# Designing an antibody Fv against a Planctomycetaceae addiction module component

This site posed a problem of mixed chemistry: its helices set leucine and isoleucine among glutamates, arginines and other polar residues, so a binder had to cover greasy surface without stranding the charges beside it. The target was an addiction module component from Planctomycetaceae, possibly one domain of the full protein.

Target sequence: MSPETMSELNIQLTRKQQEMLLRGLRYVRSSIALDAQNWSEQLEEERHQKYSEIAELESLLNGAKIVEAAAI

Starting Fv: VH: QVQLQESGPGLVKPSETLSLTCTVSGGSMKYYYWSWIRQPPGKGLEWIGYIVYSGRTNYNPSLKSRVTISVDTAKNQFSLNLNSVTAADTAVYYCAREIVYSGGGGGPYAGMDVWGQGTPVTVSS VL: DIVMTQSPLSLPVTPGEPASMSCRSSQSLLSAFDDTLLDWYLQKPGQSPQLLIYLVSNRASGVSDRFSGSGSGTNFTLKISRVEAEDVGVYYCMQRLQALRTFGPGTKVDIK

Predicted starting complex, target first:
């Protein structure tokens, strides 16, 4: 496994920033549902991937710790 | 249909690395979380972590310093390495598939729908 | 971390009678997409866990309609309308709202 696949971004969020990001994900998810005009197997696979990525990101945001910014 | 099978040594010495592999048959690894869960004797279930097809992982914070989960898409397998084991790591280890996408026109979101049969691991001298 | 609790921890039952058990989470399990991310698993003696109910109330494939789930927010209930001998085992609730999945301690269902 390459070093790039082991990298993580660590950021700190206020509660308001977390809530805004979660609200934003709702809009992104809704936009995927509205793209159903030209169905194909390729488009369905792309939609599955997008929904899965959104679900994972939501679960990470729901677990984010709301902490004081730590100067290092 | 989709089946998961754990494999690996059932006995590991203290301070060594526990290594397990889960082989996925009868289906694609795309669009799922591939999880490891353990159950110490007489106790409940503890989630260890998951990996997705692209290699992204999430680990239980209590184990994160000792855990690595990896995927081999060519072999349709994912693996668990747990370093520096002690007697507290004695457990039955399960692999499981989790369905993660939500329906918005896409389909059901069904949790950990397929489990392996489990493999007992004892940490002992 | 979301702590899951279950009661009772031991539930003796009589075949033919209904049974009920509860699960509680330390915070709401409602997602940003209006799903409540609570699942139930059954582990029969000597077997691996199996998915029973997902998203509070949806039965997994092949699960008898004797099982039903309900609840919202932080309080959830699993009911068996008529207990059968094959229902013996430990019932776990699990949350997946956060990346860290956590299970409750289990309700052990045994025949009296």
């Amino acid at each position: 496994m390459s070093p790039e696949t082991m990298s993580e971004l660590n950021i700190q969020l206020t509660r308001k920033q977390q809530e805004m990001l979660l609200r934003g994900l709702r809009y992104v998810r809704s936009s995927i549902a509205l793209d159903a005009q030209n169905w194909s197997e390729q488009l369905e696979e792309e939609r599955h991937q997008k929904y899965s990525e959104i679900a994972e990101l939501e679960s990470l945001l729901n677990g984010a710790k709301i902490v004081e910014a730590a100067a290092i | 249909q989709v089946q998961l099978q754990e494999s690996g040594p059932g006995l590991v010495k203290p301070s060594e690395t526990l290594s397990l592999t889960c082989t996925v048959s009868g289906g694609s690894m795309k669009y799922y979380y591939w999880s490891w869960i353990r159950q110490p004797p007489g106790k409940g279930l503890e989630w260890i972590g998951y990996i997705v097809y692209s290699g992204r992982t999430n680990y239980n914070p209590s184990l994160k310093s000792r855990v690595t989960i990896s995927v081999d898409t060519a072999k349709n397998q994912f693996s668990l390495n747990l370093n520096s084991v002690t007697a507290a790591d004695t457990a039955v280890y399960y692999c499981a598939r989790e369905i993660v996408y939500s329906g918005g026109g896409g389909g059901p979101y069904a949790g950990m729908d397929v489990w392996g049969q489990g493999t007992p691991v004892t940490v002992s001298s | 971390d979301i702590v899951m609790t279950q009661s009772p921890l031991s539930l003796p039952v009589t075949p033919g009678e209904p049974a009920s058990m509860s699960c509680r989470s330390s915070q709401s399990l409602l997602s940003a997409f209006d799903d409540t991310l609570l699942d139930w698993y059954l582990q029969k003696p000597g077997q691996s866990p199996q998915l029973l109910i997902y998203l509070v109330s949806n039965r997994a494939s092949g699960v008898s309609d004797r099982f039903s789930g309900s609840g919202s927010g932080t309080n959830f209930t699993l009911k068996i309308s008529r207990v059968e001998a094959e229902d013996v085992g430990v019932y776990y609730c699990m949350q997946r709202l956060q990346a860290l999945r956590t299970f409750g301690p289990g309700t052990k269902v045994d025949i009296k």

All structures were computed, and the effect of each swap was inferred from a model's assessment of the interface rather than measured. Residues are numbered sequentially along each chain, not by an antibody scheme. Each mutant was built on and compared with the parent sequence, meaning the best design at that point.

## Heavy-chain R56H and light-chain L97M

This pair was expected to hurt. Heavy-chain His56 still lay against target Glu56 but lacked arginine's salt bridge, a plausible cost. Light-chain Met97 kept leucine's contacts with target Asn62, although nearby light-chain Ala99 lost its backbone hydrogen bond to target Ser59.

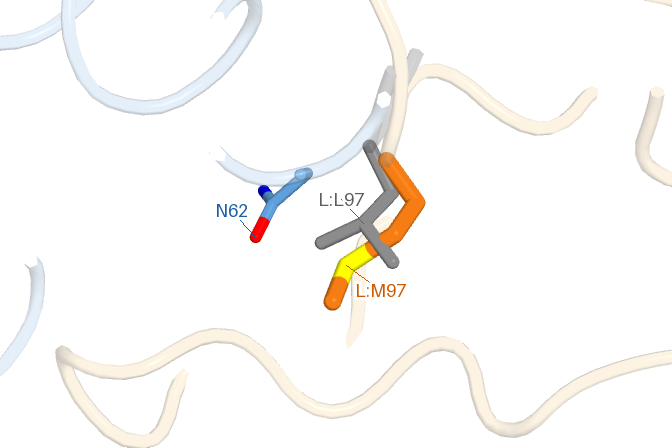
Light-chain L97M beside target Asn62, with the old side chain gray, the new one orange and the target blue. Dashes in these pictures mark polar contacts in a single prediction; the description keeps to bonds found in a majority of the models.

## Heavy-chain Y31S, Y33K and Y50E

Replacing these tyrosines was expected to hurt. In the parent sequence, Tyr31 rested on target His48 and Gln49, while Tyr33 and Tyr50 hydrogen-bonded to target Glu56. The mutant could not be placed reliably, so lost aromatic surface and repulsion between glutamates were only possible explanations.

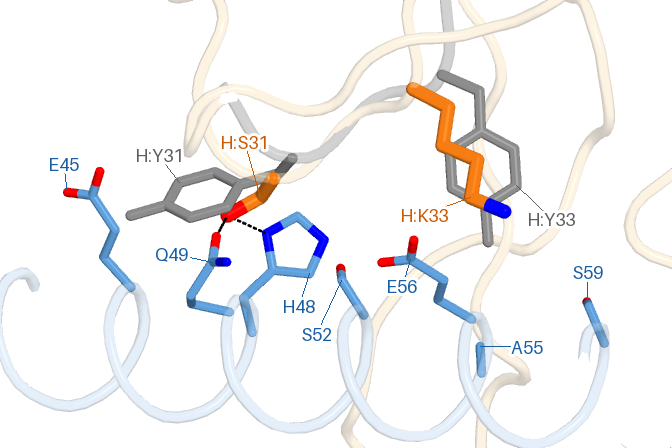
Heavy-chain Y31S and Y33K, with target residues including His48, Gln49 and Glu56.

## Light-chain L97F

This swap was expected to help and was carried forward. Like leucine, phenylalanine in CDR-L3 touched target Asn62 and hydrogen-bonded to it through the backbone. The ring may have fitted better, but the contacts did not explain the gain.

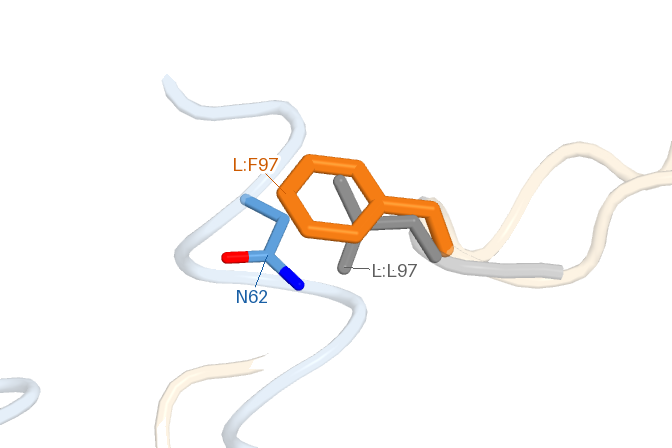
Light-chain L97F next to target Asn62.

## Heavy-chain Y33F and M112L

Together these swaps were expected to help, and both entered the parent sequence. Phe33 in CDR-H1 stayed against target Glu56 without tyrosine's hydrogen bond, suggesting that the hydroxyl was dispensable. Heavy-chain Tyr31 gained a backbone hydrogen bond to target Ser52. Position 112 in CDR-H3 had no steady target contact before or after, but neither swap could be credited alone.

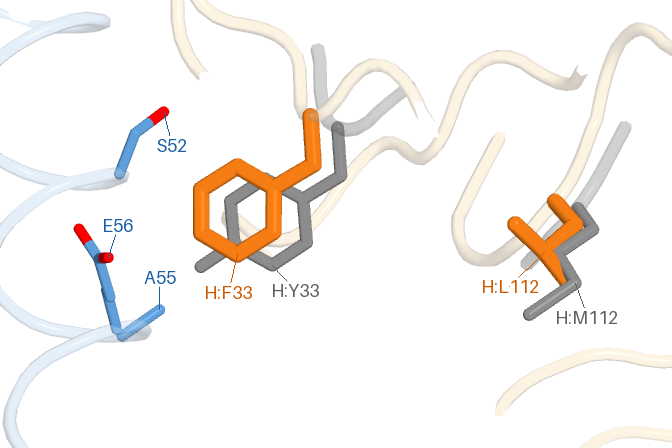
Heavy-chain Y33F and M112L, with target Ser52, Ala55 and Glu56.

## Heavy-chain Y31N and Y101F, light-chain D34G

Little change was expected, and the parent sequence stayed. Heavy-chain Asn31 still touched target His48 and Gln49 and hydrogen-bonded to the target backbone, while heavy-chain Phe101 kept a ring against target His48 and Tyr51. Light-chain Gly34 gave up the salt bridge to target Arg26, a loss that was either cheap or offset.

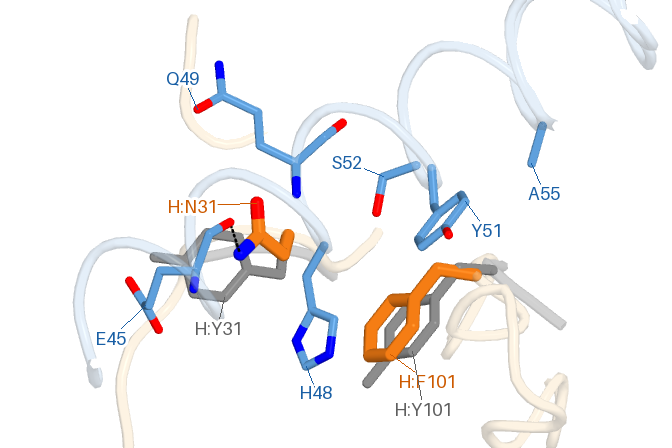
Heavy-chain Y31N and Y101F near target Glu45, His48, Gln49 and Tyr51.

## Heavy-chain Y31H, F33S and R56H

The combination was expected to hurt. His31 kept tyrosine's packing but lost its hydrogen bonds to target Glu45 and Ser52. Ser33 no longer held contact with target Glu56, and His56 offered that glutamate a hydrogen bond in place of a salt bridge. Poorer coverage and charge pairing probably contributed.

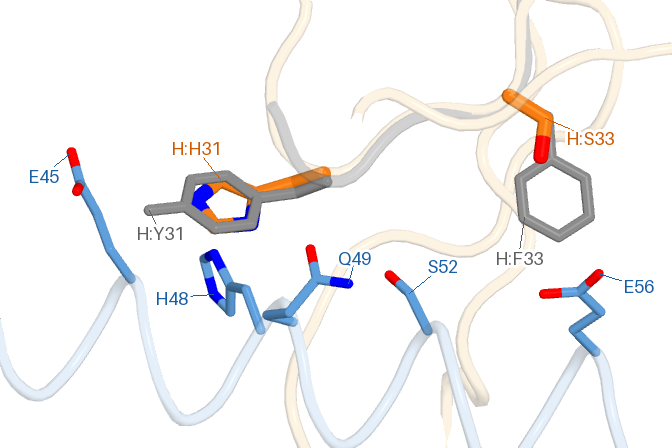
Heavy-chain Y31H and F33S, with target Glu45, His48, Gln49, Ser52 and Glu56.

## Heavy-chain G105Y, light-chain F33E and Q98Y

These swaps were expected to hurt badly. Light-chain Phe33 had covered target Leu25, Arg26, Arg29, Ile54 and Glu58, and light-chain Gln98 had hydrogen-bonded to the backbone of target Asn62. Heavy-chain Gly105 had only grazed the target. A carboxylate on that partly greasy patch was a likely liability, but the mutant's placement was too uncertain to tell.

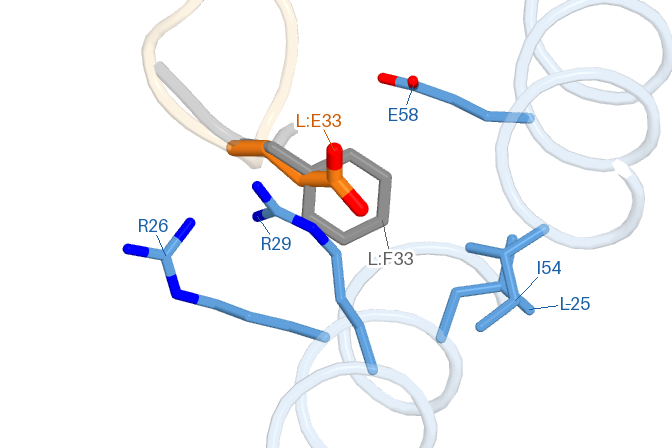
Light-chain F33E laid onto the parent's pose, with target Leu25, Arg26, Arg29, Ile54 and Glu58.

## Heavy-chain Y50L

Leucine at this CDR-H2 position was expected to hurt. Tyrosine had touched and hydrogen-bonded to target Glu56, whereas leucine made no lasting contact, probably because it was shorter and had no polar tip.

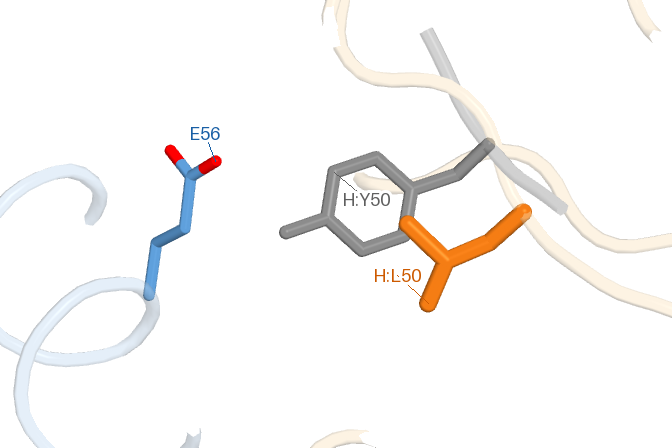
Heavy-chain Y50L and target Glu56.

## Light-chain F33Y

Adding a hydroxyl to this CDR-L1 ring was expected to hurt. Tyrosine gained hydrogen bonds to target Glu58 and the backbone of target Arg26, but lost contact with target Ile54. The nonpolar fit apparently mattered more than the added bonds.

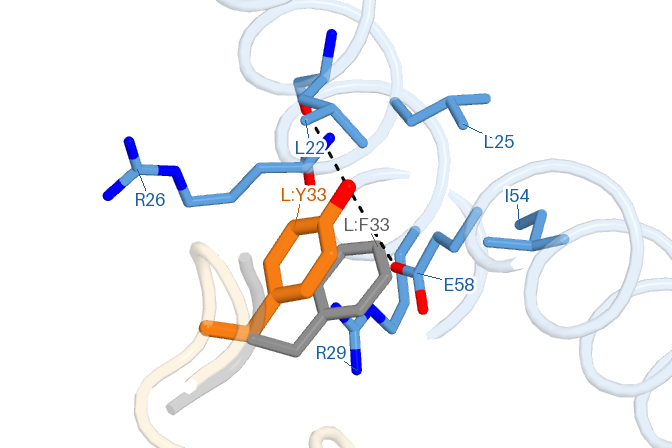
Light-chain F33Y among target Leu22, Leu25, Arg26, Arg29, Ile54 and Glu58.

## Heavy-chain Y31F and R56I, light-chain Q98D

This set was expected to hurt severely. Much of the packing survived, but polar links did not. Heavy-chain Phe31 lost the hydrogen bond to target Glu45, heavy-chain Ile56 the salt bridge to target Glu56, and light-chain Asp98 the hydrogen bond to target Asn62. Heavy-chain Tyr50 also let go of target Glu56. The losses may have added up.

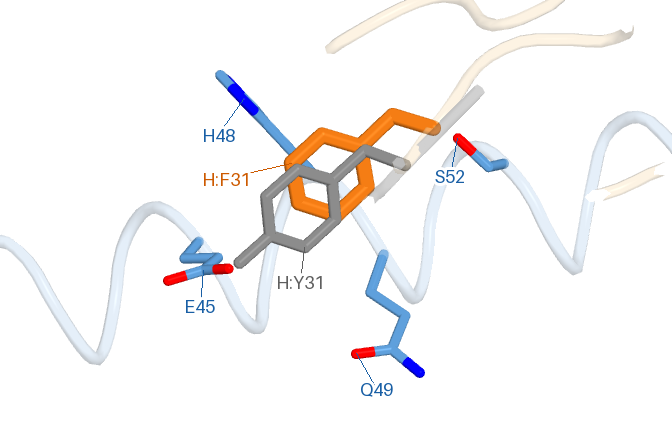
Heavy-chain Y31F with target Glu45, His48, Gln49 and Ser52.

## Heavy-chain Y50V

Valine, like leucine, was expected to hurt. It too lost tyrosine's contacts with target Glu56, suggesting that a smaller aliphatic side chain could not stand in for the phenol.

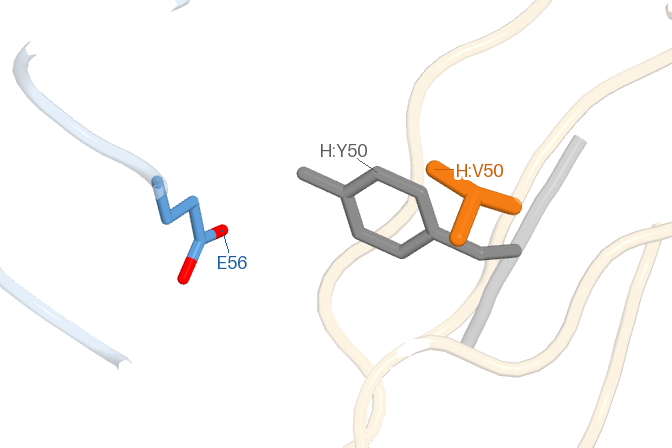
Heavy-chain Y50V and target Glu56.

## Light-chain S31H and F33A

These CDR-L1 swaps were expected to hurt greatly. His31 gained a hydrogen bond to target Glu58, but Ala33 merely brushed target Arg29, and light-chain Asp34 lost its salt bridge to target Arg26. Uncovering the patch beneath phenylalanine was the likeliest cause, though it was not isolated.

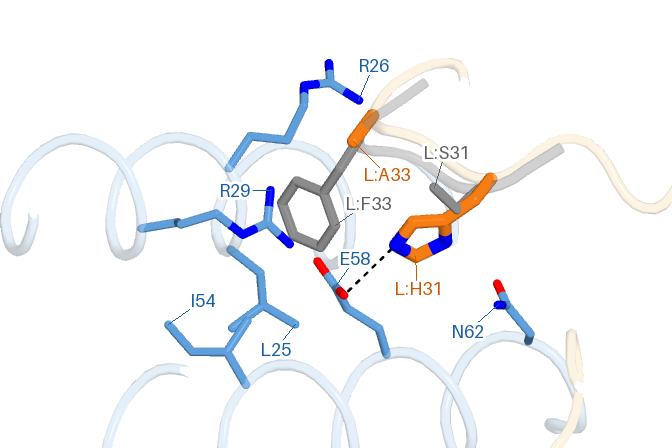
Light-chain S31H and F33A, with target Leu25, Arg26, Arg29, Ile54, Glu58 and Asn62.

## Heavy-chain V100S and G105K

This mutant was expected to fare about the same and was not kept. Ser100 in CDR-H3 only skimmed target Ser52 and Ala55, where valine had rested, and Lys105 found no steady partner. Valine's packing therefore seemed to contribute little.

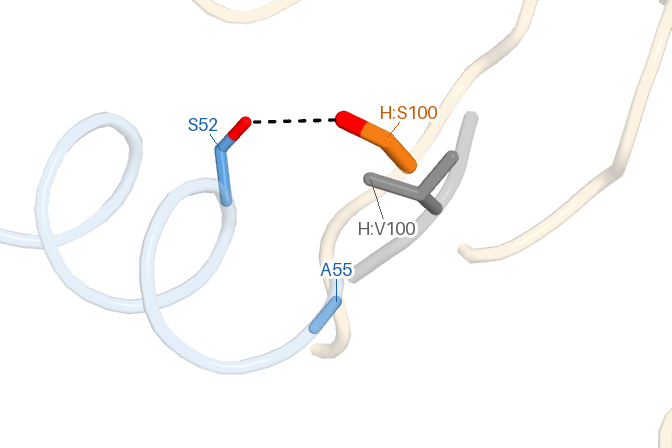
Heavy-chain V100S beside target Ser52 and Ala55.

## Heavy-chain N58Y and V100P, light-chain L37K

These swaps were expected to help, and all were carried forward. Heavy-chain Tyr58 settled on target Leu60, which asparagine had hardly reached, and heavy-chain Pro100 kept valine's contacts. Light-chain Lys37 formed a salt bridge with target Glu58, where leucine had made no steady contact.

That glutamate also gained a hydrogen bond from light-chain Ser31, lost one from light-chain Ala32 and came near the like charge of light-chain Asp35. Heavy-chain Tyr50 lost its contacts with target Glu56. The new packing and charge pairing presumably outweighed these costs.

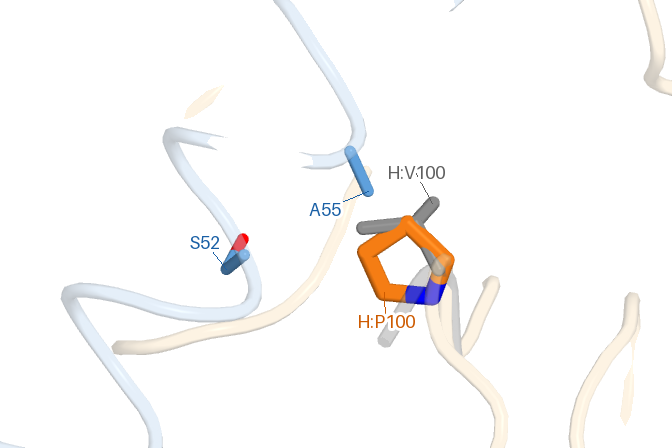
Heavy-chain V100P beside target Ser52 and Ala55.

## Heavy-chain P100I and Y101D, light-chain R101Y

The swaps were expected to hurt substantially. Heavy-chain Asp101 gained a salt bridge to target Arg29 but surrendered tyrosine's contacts with target His48, Tyr51 and Ser52. Heavy-chain Ile100 added contact with target Tyr51, light-chain Tyr101 lost arginine's faint touch on target Ser59, and heavy-chain Tyr58 left target Leu60. Since phenylalanine had been tolerated at heavy-chain 101, losing the ring was a reasonable suspect.

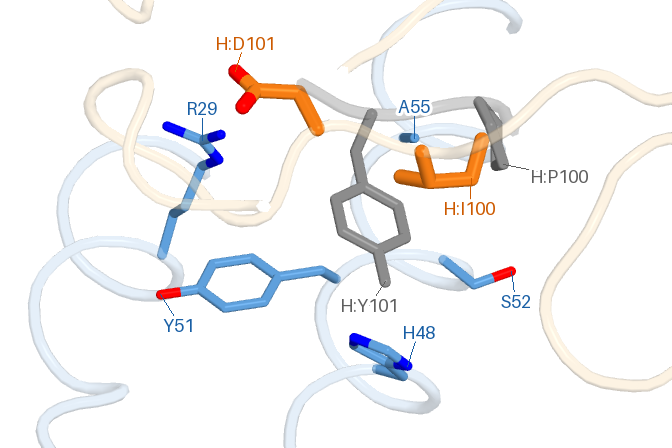
Heavy-chain P100I and Y101D, with target Arg29, His48, Tyr51, Ser52 and Ala55.

## The final design

The best design carried heavy-chain Y33F, N58Y, V100P and M112L with light-chain L37K and L97F. It was predicted to be far better than the start, with moderate confidence in its interface.

Final Fv: VH: QVQLQESGPGLVKPSETLSLTCTVSGGSMKYYFWSWIRQPPGKGLEWIGYIVYSGRTYYNPSLKSRVTISVDTAKNQFSLNLNSVTAADTAVYYCAREIPYSGGGGGPYAGLDVWGQGTPVTVSS VL: DIVMTQSPLSLPVTPGEPASMSCRSSQSLLSAFDDTKLDWYLQKPGQSPQLLIYLVSNRASGVSDRFSGSGSGTNFTLKISRVEAEDVGVYYCMQRFQALRTFGPGTKVDIK

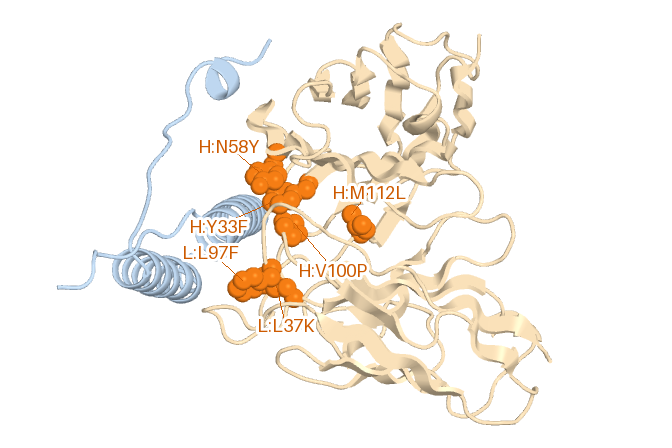
The final complex, with the target pale blue, the binder pale orange and side chains that differ from the start as orange spheres.

## What the predictions favored

On the light chain, the predictions favored phenylalanine at 33, covering target Leu25, Ile54 and their charged neighbors. Phenylalanine at light-chain 97 suited target Asn62, alongside the hydrogen-bonding light-chain Gln98.

On the heavy chain, they favored aromatic rings at 33 against target Glu56, at 58 against target Leu60 and at 101 against target His48 and Tyr51. The target's acids suited positive partners: heavy-chain Arg56 for Glu4 and Glu56, and light-chain Lys37 for Glu58. These preferences came from combined swaps and were less certain.

The predictions argued against shrinking light-chain Phe33 or making it polar, removing the charge of heavy-chain Arg56, and replacing heavy-chain Tyr50 with leucine or valine. Mutants that gained a hydrogen bond or salt bridge while giving up a ring's fit at light-chain 33 or heavy-chain 101 were all expected to fare worse.